# Mutations in a minibinder designed against a putative chitinase

The target was a putative chitinase from Pseudomonadota, possibly a single domain of the protein.

Target sequence: MLNDHVVRSLYPKAPASHAEGFAERAARAFAVHGLSGSAILYFLATIGHETQGLTRFEENLNYRASRLLQVWPARFRSLEVAAKFEGAPVKLANLVYAARMGNGDEASGDGYRYRGRGYIQLTGRSSYLAIGKEVGLDLVGQPDLVAAPEHALDIATAYWRSQGLLAISSFEGVCRRINGGAIGLDDRRNWLKRVTAILASEGD

Starting binder sequence: MTDEEKARILAEEFKKHGVKASLEDARAVVEVMKENPGKTPEELGDMLHNSGKNPSDNLEKAFEAYRKRVAAQ

Modelled complex:
């Protein structure tokens, strides 16, 4: 059973807005969406990885030009081209996410509006729409709710259920099903080890 | 072609296209492709993207190249 002490042990650097009430909100979300047993361990490990221990709730799109060349070598073929997007997260997001994941074109603004946010880095208009329907929220019209402390757990656990993860018995299988989870397994395994040890020592 | 041979080809294409991924990661992605038959390179890129590490465009290009190599075998 999660409690405030266990949450602070799991995520010691989480801001108060997310850490306070986390255990209660998690218990409600787990009950509503059917998470129990090892699924709770896998979920807590996953959100720990995705949020860097509940310290970051949206993707960073604020890049220097030299970094843009490294990350998007096909899009930014010179420093001159990349300089147009340096320190411009809205402009960059609308470029790189245009017409992907259910987003409209660059002019739509959808790339930034539906950027990766929340406890599972929900990304793209299609996912915001689908999960919004699942939890009864207008996430397309109010996308900032995805990372709001009062909704983030409900949204992340609804996503977890929607991806069929409750039927998967191994952590590696869960990671393969999660967007982005097949890559970077070492850190995800380290988080599972941490969560397992903390919950075992706390009698959960 | 074995899954291990596929993983080695994919890891090479990941490296060529700026995808930060180990061979172990490539093995996991081969499993993703098996679990999601019919997904396009664009869809796979979107599934696996990480904006600060592995953007969907880089992944998409790696998957396109991977499929050409596998088809040529």
């Amino acid at each position: 059973m999660l409690n405030d002490h266990v949450v602070r042990s799991l995520y010691p650097k989480a801001p108060a807005s997310h850490a306070e009430g986390f255990a209660e909100r998690a218990a409600r979300a787990f009950a509503v969406h059917g998470l129990s047993g090892s699924a709770i361990l896998y979920f807590l490990a996953t959100i720990g990885h995705e949020t860097q221990g509940l310290t970051r709730f949206e993707e960073n799109l604020n890049y220097r030009a030299s970094r843009l060349l490294q990350v998007w070598p096909a899009r930014f073929r010179s420093l001159e081209v990349a300089a147009k997007f340096e320190g411009a997260p809205v402009k960059l997001a609308n470029l790189v996410y245009a017409a992907r994941m259910g987003n409209g074109d660059e002019a739509s603004g959808d790339g930034y509006r539906y950027r990766g946010r929340g406890y599972i880095q929900l990304t793209g208009r299609s996912s915001y729409l689908a999960i919004g329907k699942e939890v009864g929220l207008d996430l397309v019209g109010q996308p900032d709710l995805v990372a709001a402390p009062e909704h983030a757990l409900d949204i992340a656990t609804a996503y977890w259920r929607s991806q069929g993860l409750l039927a998967i018995s191994s952590f590696e299988g869960v990671c393969r099903r999660i967007n982005g989870g097949a890559i970077g397994l070492d850190d995800r395994r380290n988080w599972l080890k941490r969560v397992t040890a903390i919950l075992a020592s706390e009698g959960d | 072609m074995t899954d291990e041979e596929k993983a080695r080809i994919l890891a090479e294409e990941f490296k060529k296209h700026g995808v930060k991924a180990s061979l172990e990661d490539a093995r996991a992605v081969v499993e993703v492709m098996k679990e999601n038959p019919g997904k396009t390179p664009e869809e796979l890129g979107d599934m696996l993207h990480n904006s600060g590490k592995n953007p969907s465009d880089n992944l998409e290009k790696a998957f396109e190249a991977y499929r050409k190599r596998v088809a040529a075998q």

All structures and binding effects described here were predicted by computation, not measured in a laboratory.

## Round 1

The pair p.Lys20Asp + p.Met47Phe was predicted to be very harmful. Binder Lys20, in a loop, had grazed target Ile183, while Met47 in helix 3 had formed a backbone-to-backbone hydrogen bond with target Gly180. The variant could not be placed reliably. A rigid ring might have crowded that close approach, but the two mutations were not separated.

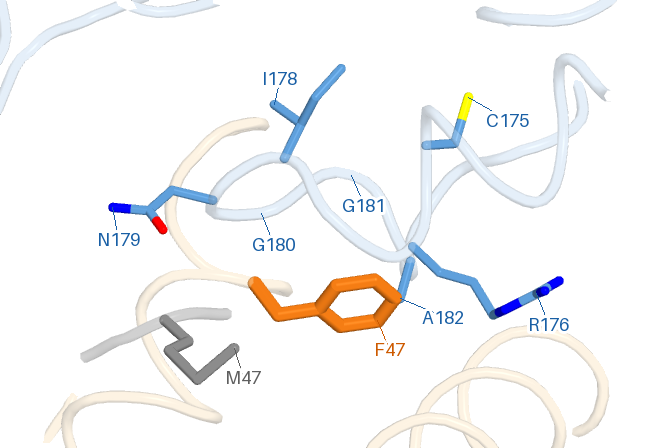
Mutation p.Met47Phe near target Asn179 and Gly180, overlaid on the earlier pose, with the old side chain gray, the new one orange and target residues blue. Throughout, dashed lines are the polar contacts of just the one model drawn; some don't hold up in repeat predictions, and the text doesn't count them.

## Round 2

Computed binding went down sharply with p.Val32Glu. Binder Val32 in helix 2 had rested against target Arg176, and no dependable binding arrangement emerged without it. Although glutamate can pair with arginine, this position probably needed a compact nonpolar group.

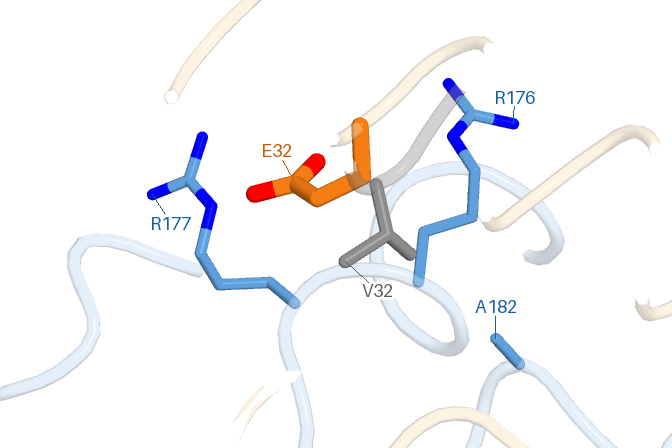
Mutation p.Val32Glu near target Arg176, Arg177 and Ala182, overlaid on the earlier pose.

## Round 3

With p.Lys20Ile + p.Asp46Ile, the modelled interaction got weaker. Binder Ile20 only brushed target Arg67 and Ile183. In helix 3, Asp46 had lain against target Arg100 and Met101, forming a salt bridge with the arginine; Ile46 kept only the methionine contact. Binder Ser56 also lost its hydrogen bond to Arg100, suggesting that a looser hold on this arginine was costly.

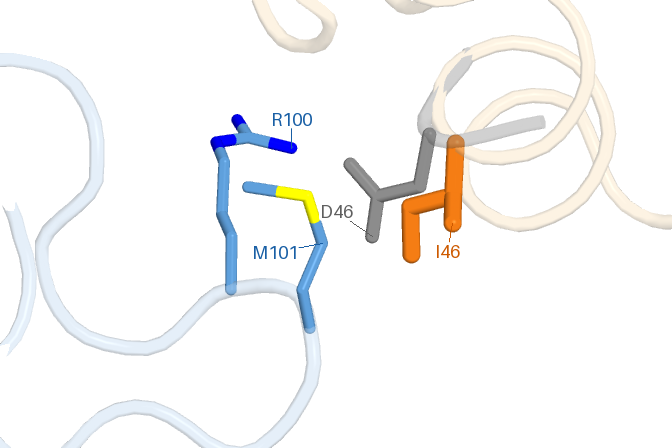
Mutation p.Asp46Ile beside target Arg100 and Met101.

## Round 4

The combination p.Glu42Asp + p.Asp46Glu ranked far worse, and its position on the target was uncertain. In binder helix 3, Glu42 had skimmed target Ala99 and Arg100, while Asp46 had supplied the salt bridge to Arg100. Both mutations preserved charge, so side-chain length seemed to matter at one or both positions.

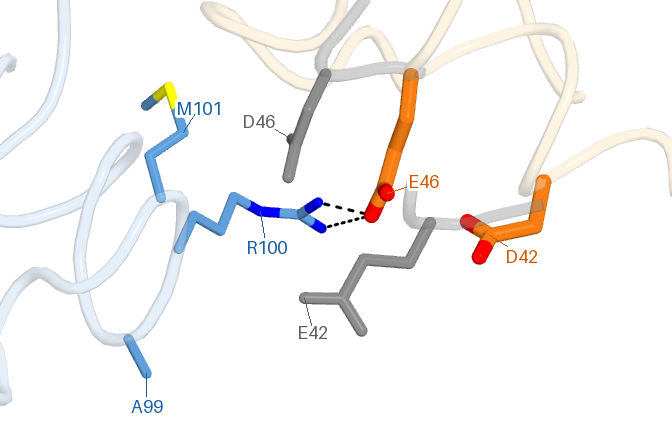
Mutations p.Glu42Asp and p.Asp46Glu near target Ala99, Arg100 and Met101.

## Round 5

Together, p.His49Phe + p.Pro55Arg were expected to hurt considerably. Binder loop residue His49 had touched target Tyr97 and Thr123, whereas Phe49 reached only Tyr97. Arg55 retained the proline's contacts with target Val71 and Trp72, adding a salt bridge to Glu59 and a hydrogen bond to Tyr63. Binder Ser51, however, lost its hydrogen bond to target Glu59. The new bonds may not have compensated for removing a polar ring and a loop-stiffening proline.

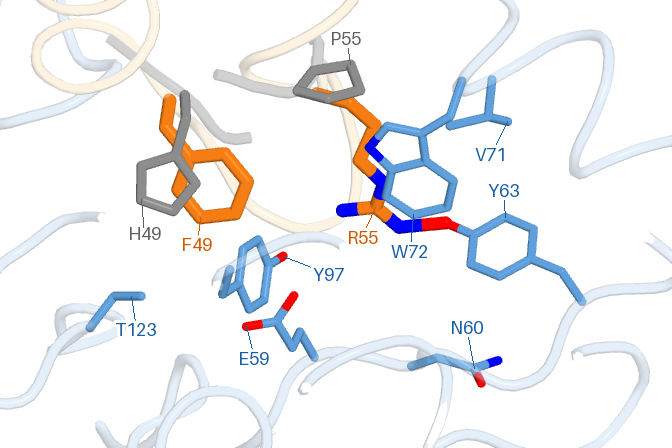
Mutations p.His49Phe and p.Pro55Arg among target Glu59, Tyr63, Val71, Trp72, Tyr97 and Thr123.

## Round 6

The mutation p.Ala28Asp was predicted to be harmful. Both old and new side chains in binder helix 2 sat against target Ala182, and binder Asp57 even gained a hydrogen bond to target Trp72. The contacts did not explain the decline, though pressing a charge against a methyl group may have carried a desolvation cost.

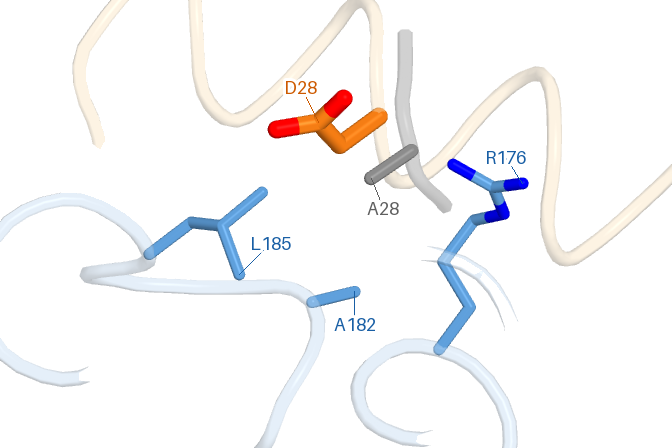
Mutation p.Ala28Asp near target Arg176, Ala182 and Leu185.

## Round 7

Computed binding went down for p.Leu48Phe + p.His49Met. At the end of binder helix 3, Phe48 pressed against target Ala182, which leucine had only grazed. Met49 kept target Tyr97 but exchanged Thr123 for Met101. Meanwhile, binder Glu31 lost its contact with target Arg176, and Glu35 its salt bridge to it. The added bulk may have displaced helix 2.

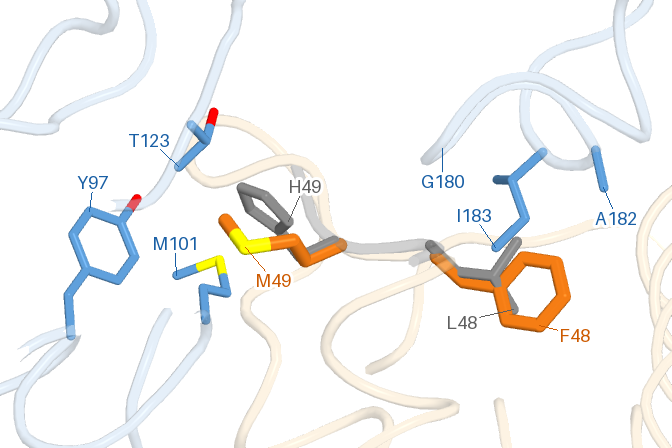
Mutations p.Leu48Phe and p.His49Met near target Tyr97, Met101, Thr123 and Ala182.

## Round 8

On its own, p.Lys20Ile was predicted to be harmless but no improvement, and was not kept. Either side chain in this binder loop made only glancing contact with target Ile183. This pointed to p.Asp46Ile as the damaging mutation in round 3.

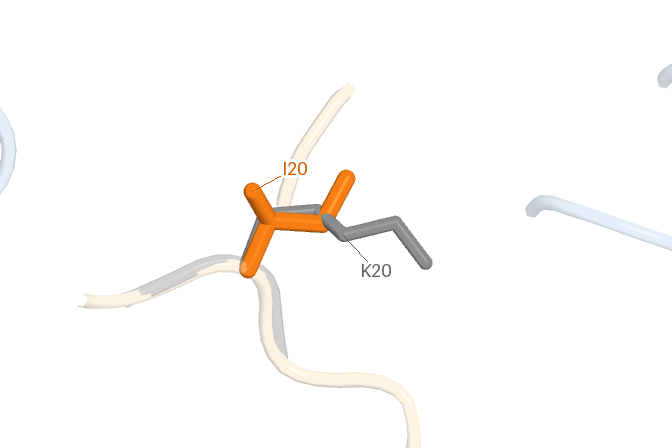
Mutation p.Lys20Ile, with no target residue close enough to be drawn.

## Round 9

The modelled interaction got stronger with p.Asn50Ser + p.Ser56Pro, which replaced the starting sequence as the best design so far. Binder loop position 50 had no persistent target contact before or after. At the start of helix 4, Pro56 traded the serine's hydrogen bond to target Arg100 for close contact with Tyr97 and Arg100, while binder Ser51 lost its bond to target Glu59. Proline may have filled this surface and steadied the helix start, although its contribution was not isolated.

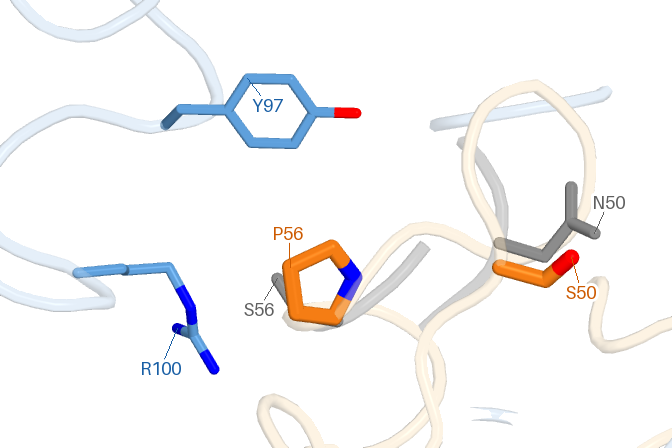
Mutations p.Asn50Ser and p.Ser56Pro, with target Tyr97 and Arg100.

## Round 10

The mutation p.Asp57Glu was predicted to be helpful and was carried forward. In binder helix 4, Asp57 had hydrogen-bonded to target Trp72 and formed a salt bridge with Arg75. Glu57 gave up the hydrogen bond, kept the bridge and lay against both residues. Its extra methylene probably improved the fit while preserving the charge pair.

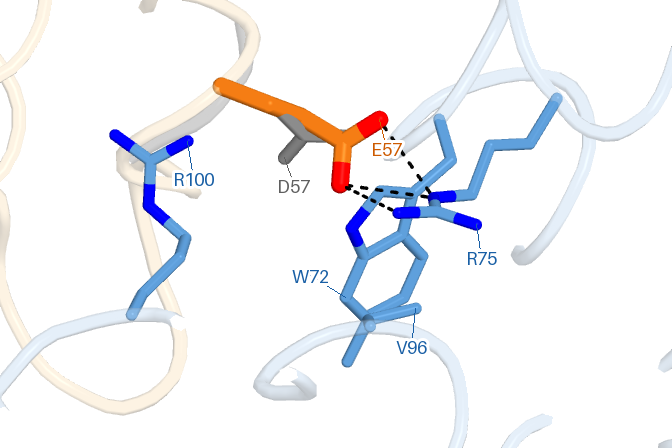
Mutation p.Asp57Glu beside target Trp72 and Arg75.

## Round 11

The pair p.Gly52Phe + p.Asn58Val ranked far worse than the best design so far. Binder Phe52 leaned on target Glu59, which the loop glycine had scarcely reached. In helix 4, Val58 touched target Val71 and Trp72 but could not reproduce the asparagine's hydrogen bond to the Val71 backbone. Binder Met47 also lost its backbone bond to target Gly180, and Pro55 its Val71 contact. The new nonpolar contacts apparently did not repay these losses.

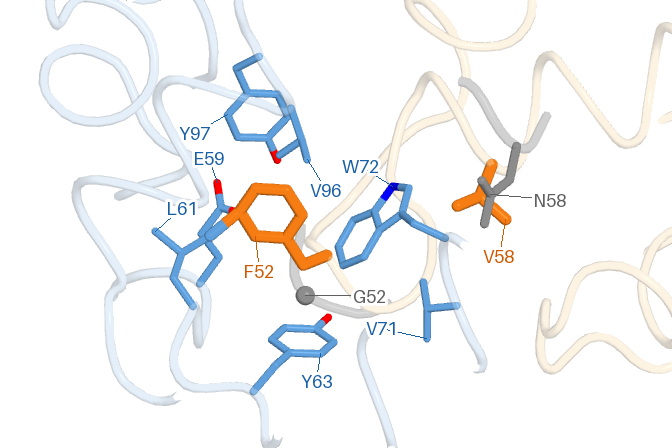
Mutations p.Gly52Phe and p.Asn58Val near target Glu59, Tyr63, Val71 and Trp72.

## Round 12

Computed binding went up with p.Glu42Lys + p.Lys61Arg, and both were retained. Where Glu42 in binder helix 3 had made little contact, Lys42 hydrogen-bonded to the target Ala99 backbone and lay along Arg100. In helix 4, Arg61 reached target Ala74, whereas lysine had lacked a steady partner. Binder Asp46 also gained a backbone hydrogen bond to target Asn179. Greater reach may have helped at either position.

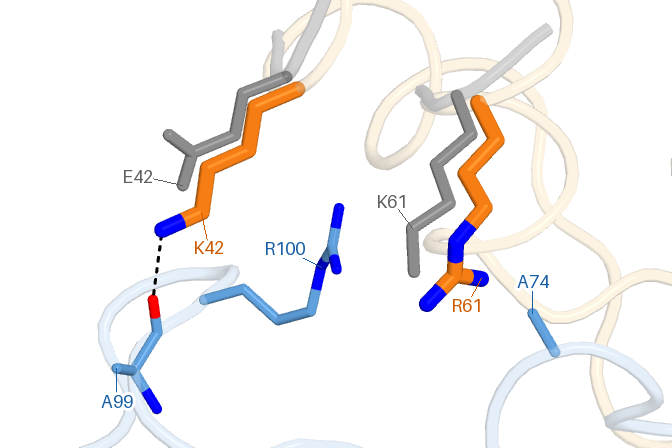
Mutations p.Glu42Lys and p.Lys61Arg near target Ala74, Ala99 and Arg100.

## Round 13

With p.Glu24Asp, the design ranked about the same, so glutamate stayed. Either acid in binder helix 2 formed a salt bridge with target Arg189 while sitting near the like-charged Asp186. Shortening the side chain apparently left this balance intact.

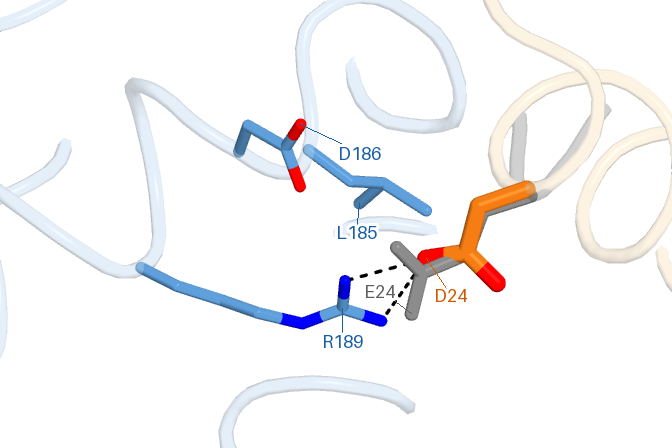
Mutation p.Glu24Asp near target Asp186 and Arg189.

## Round 14

The combination p.Glu35Ile + p.Asn54Met was expected to hurt. Glu35 in binder helix 2 had lain against target Arg176 and formed a salt bridge with it; Ile35 merely brushed Arg177. Loop residue Met54 made fuller contact with target Ile183 than asparagine had, but binder Asp46 lost its backbone bond to target Asn179. The lost polar interactions plausibly outweighed the nonpolar gain.

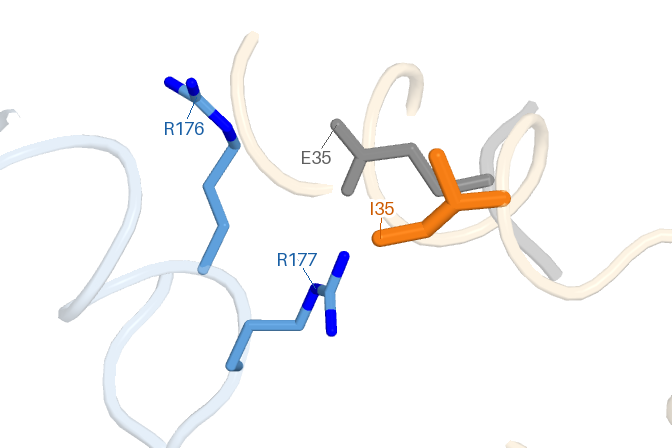
Mutation p.Glu35Ile near target Arg176 and Arg177.

## Round 15

Computed binding was essentially unchanged by p.Gly52His, which was not adopted. The binder's loop glycine had grazed target Glu59 and Tyr63. Histidine touched and hydrogen-bonded to target Arg56 and Gln121, and binder Ser51 also bonded to Gln121. The contacts did not reveal why this brought no benefit, but they showed that position 52 could accommodate a ring.

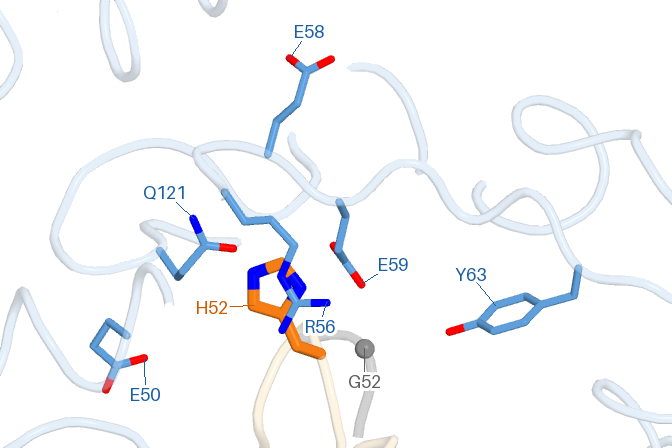
Mutation p.Gly52His near target Arg56, Glu59, Tyr63 and Gln121.

## Round 16

The modelled interaction got much weaker with p.Asp25Gln + p.Glu57Ile. In binder helix 2, Gln25 still touched target Ile183 but lost the aspartate's hydrogen bonds to the Gly184 and Leu185 backbone. In helix 4, Ile57 lost the salt bridge to target Arg75 and only skimmed Trp72. The bond from binder Asp46 to target Asn179 also disappeared. Removing either carboxylate could have contributed.

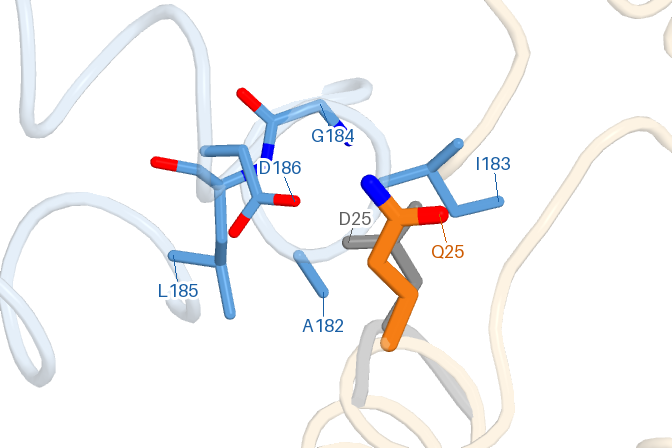
Mutation p.Asp25Gln near target Ile183, Gly184 and Leu185.

## Final design and the target's preferences

The best design overall came from round 12 and carried p.Glu42Lys + p.Asn50Ser + p.Ser56Pro + p.Asp57Glu + p.Lys61Arg. It ranked far better than the starting design, and its interface was predicted with confidence.

Final binder sequence: MTDEEKARILAEEFKKHGVKASLEDARAVVEVMKENPGKTPKELGDMLHSSGKNPPENLERAFEAYRKRVAAQ

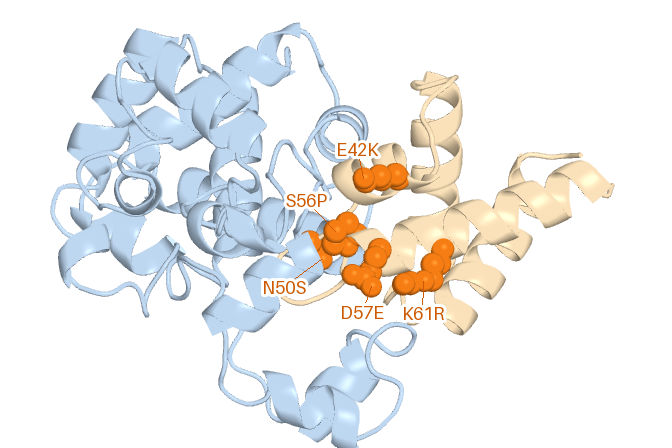
The final complex, with the target pale blue, the binder pale orange and side chains differing from the start shown as orange spheres.

The predictions favored binder acids facing the target's arginines: Glu35 at Arg176, Asp46 and the untested Glu60 at Arg100, Glu57 at Arg75, and either acid at position 24 for Arg189. Glutamate outperformed aspartate at position 57, whereas the short Asp46 appeared worth preserving.

They also favored small, uncharged binder residues at 28 and 32, against target Ala182 and Arg176. Hydrogen bonds to the target backbone from Asp25, Met47 and Asn58 seemed worth protecting, as did His49 and Pro55 in the loop, though these were only changed in pairs. Pro56 against target Tyr97, Lys42 at Ala99 and Arg61 at Ala74 likewise arrived in pairs, both favorable.

The predictions argued against acids at the snug nonpolar positions, hydrophobic replacements for salt-bridging residues, and probably aromatic bulk at binder positions 47 to 49. Additional contacts alone did not ensure better computed binding, especially when existing polar interactions were lost.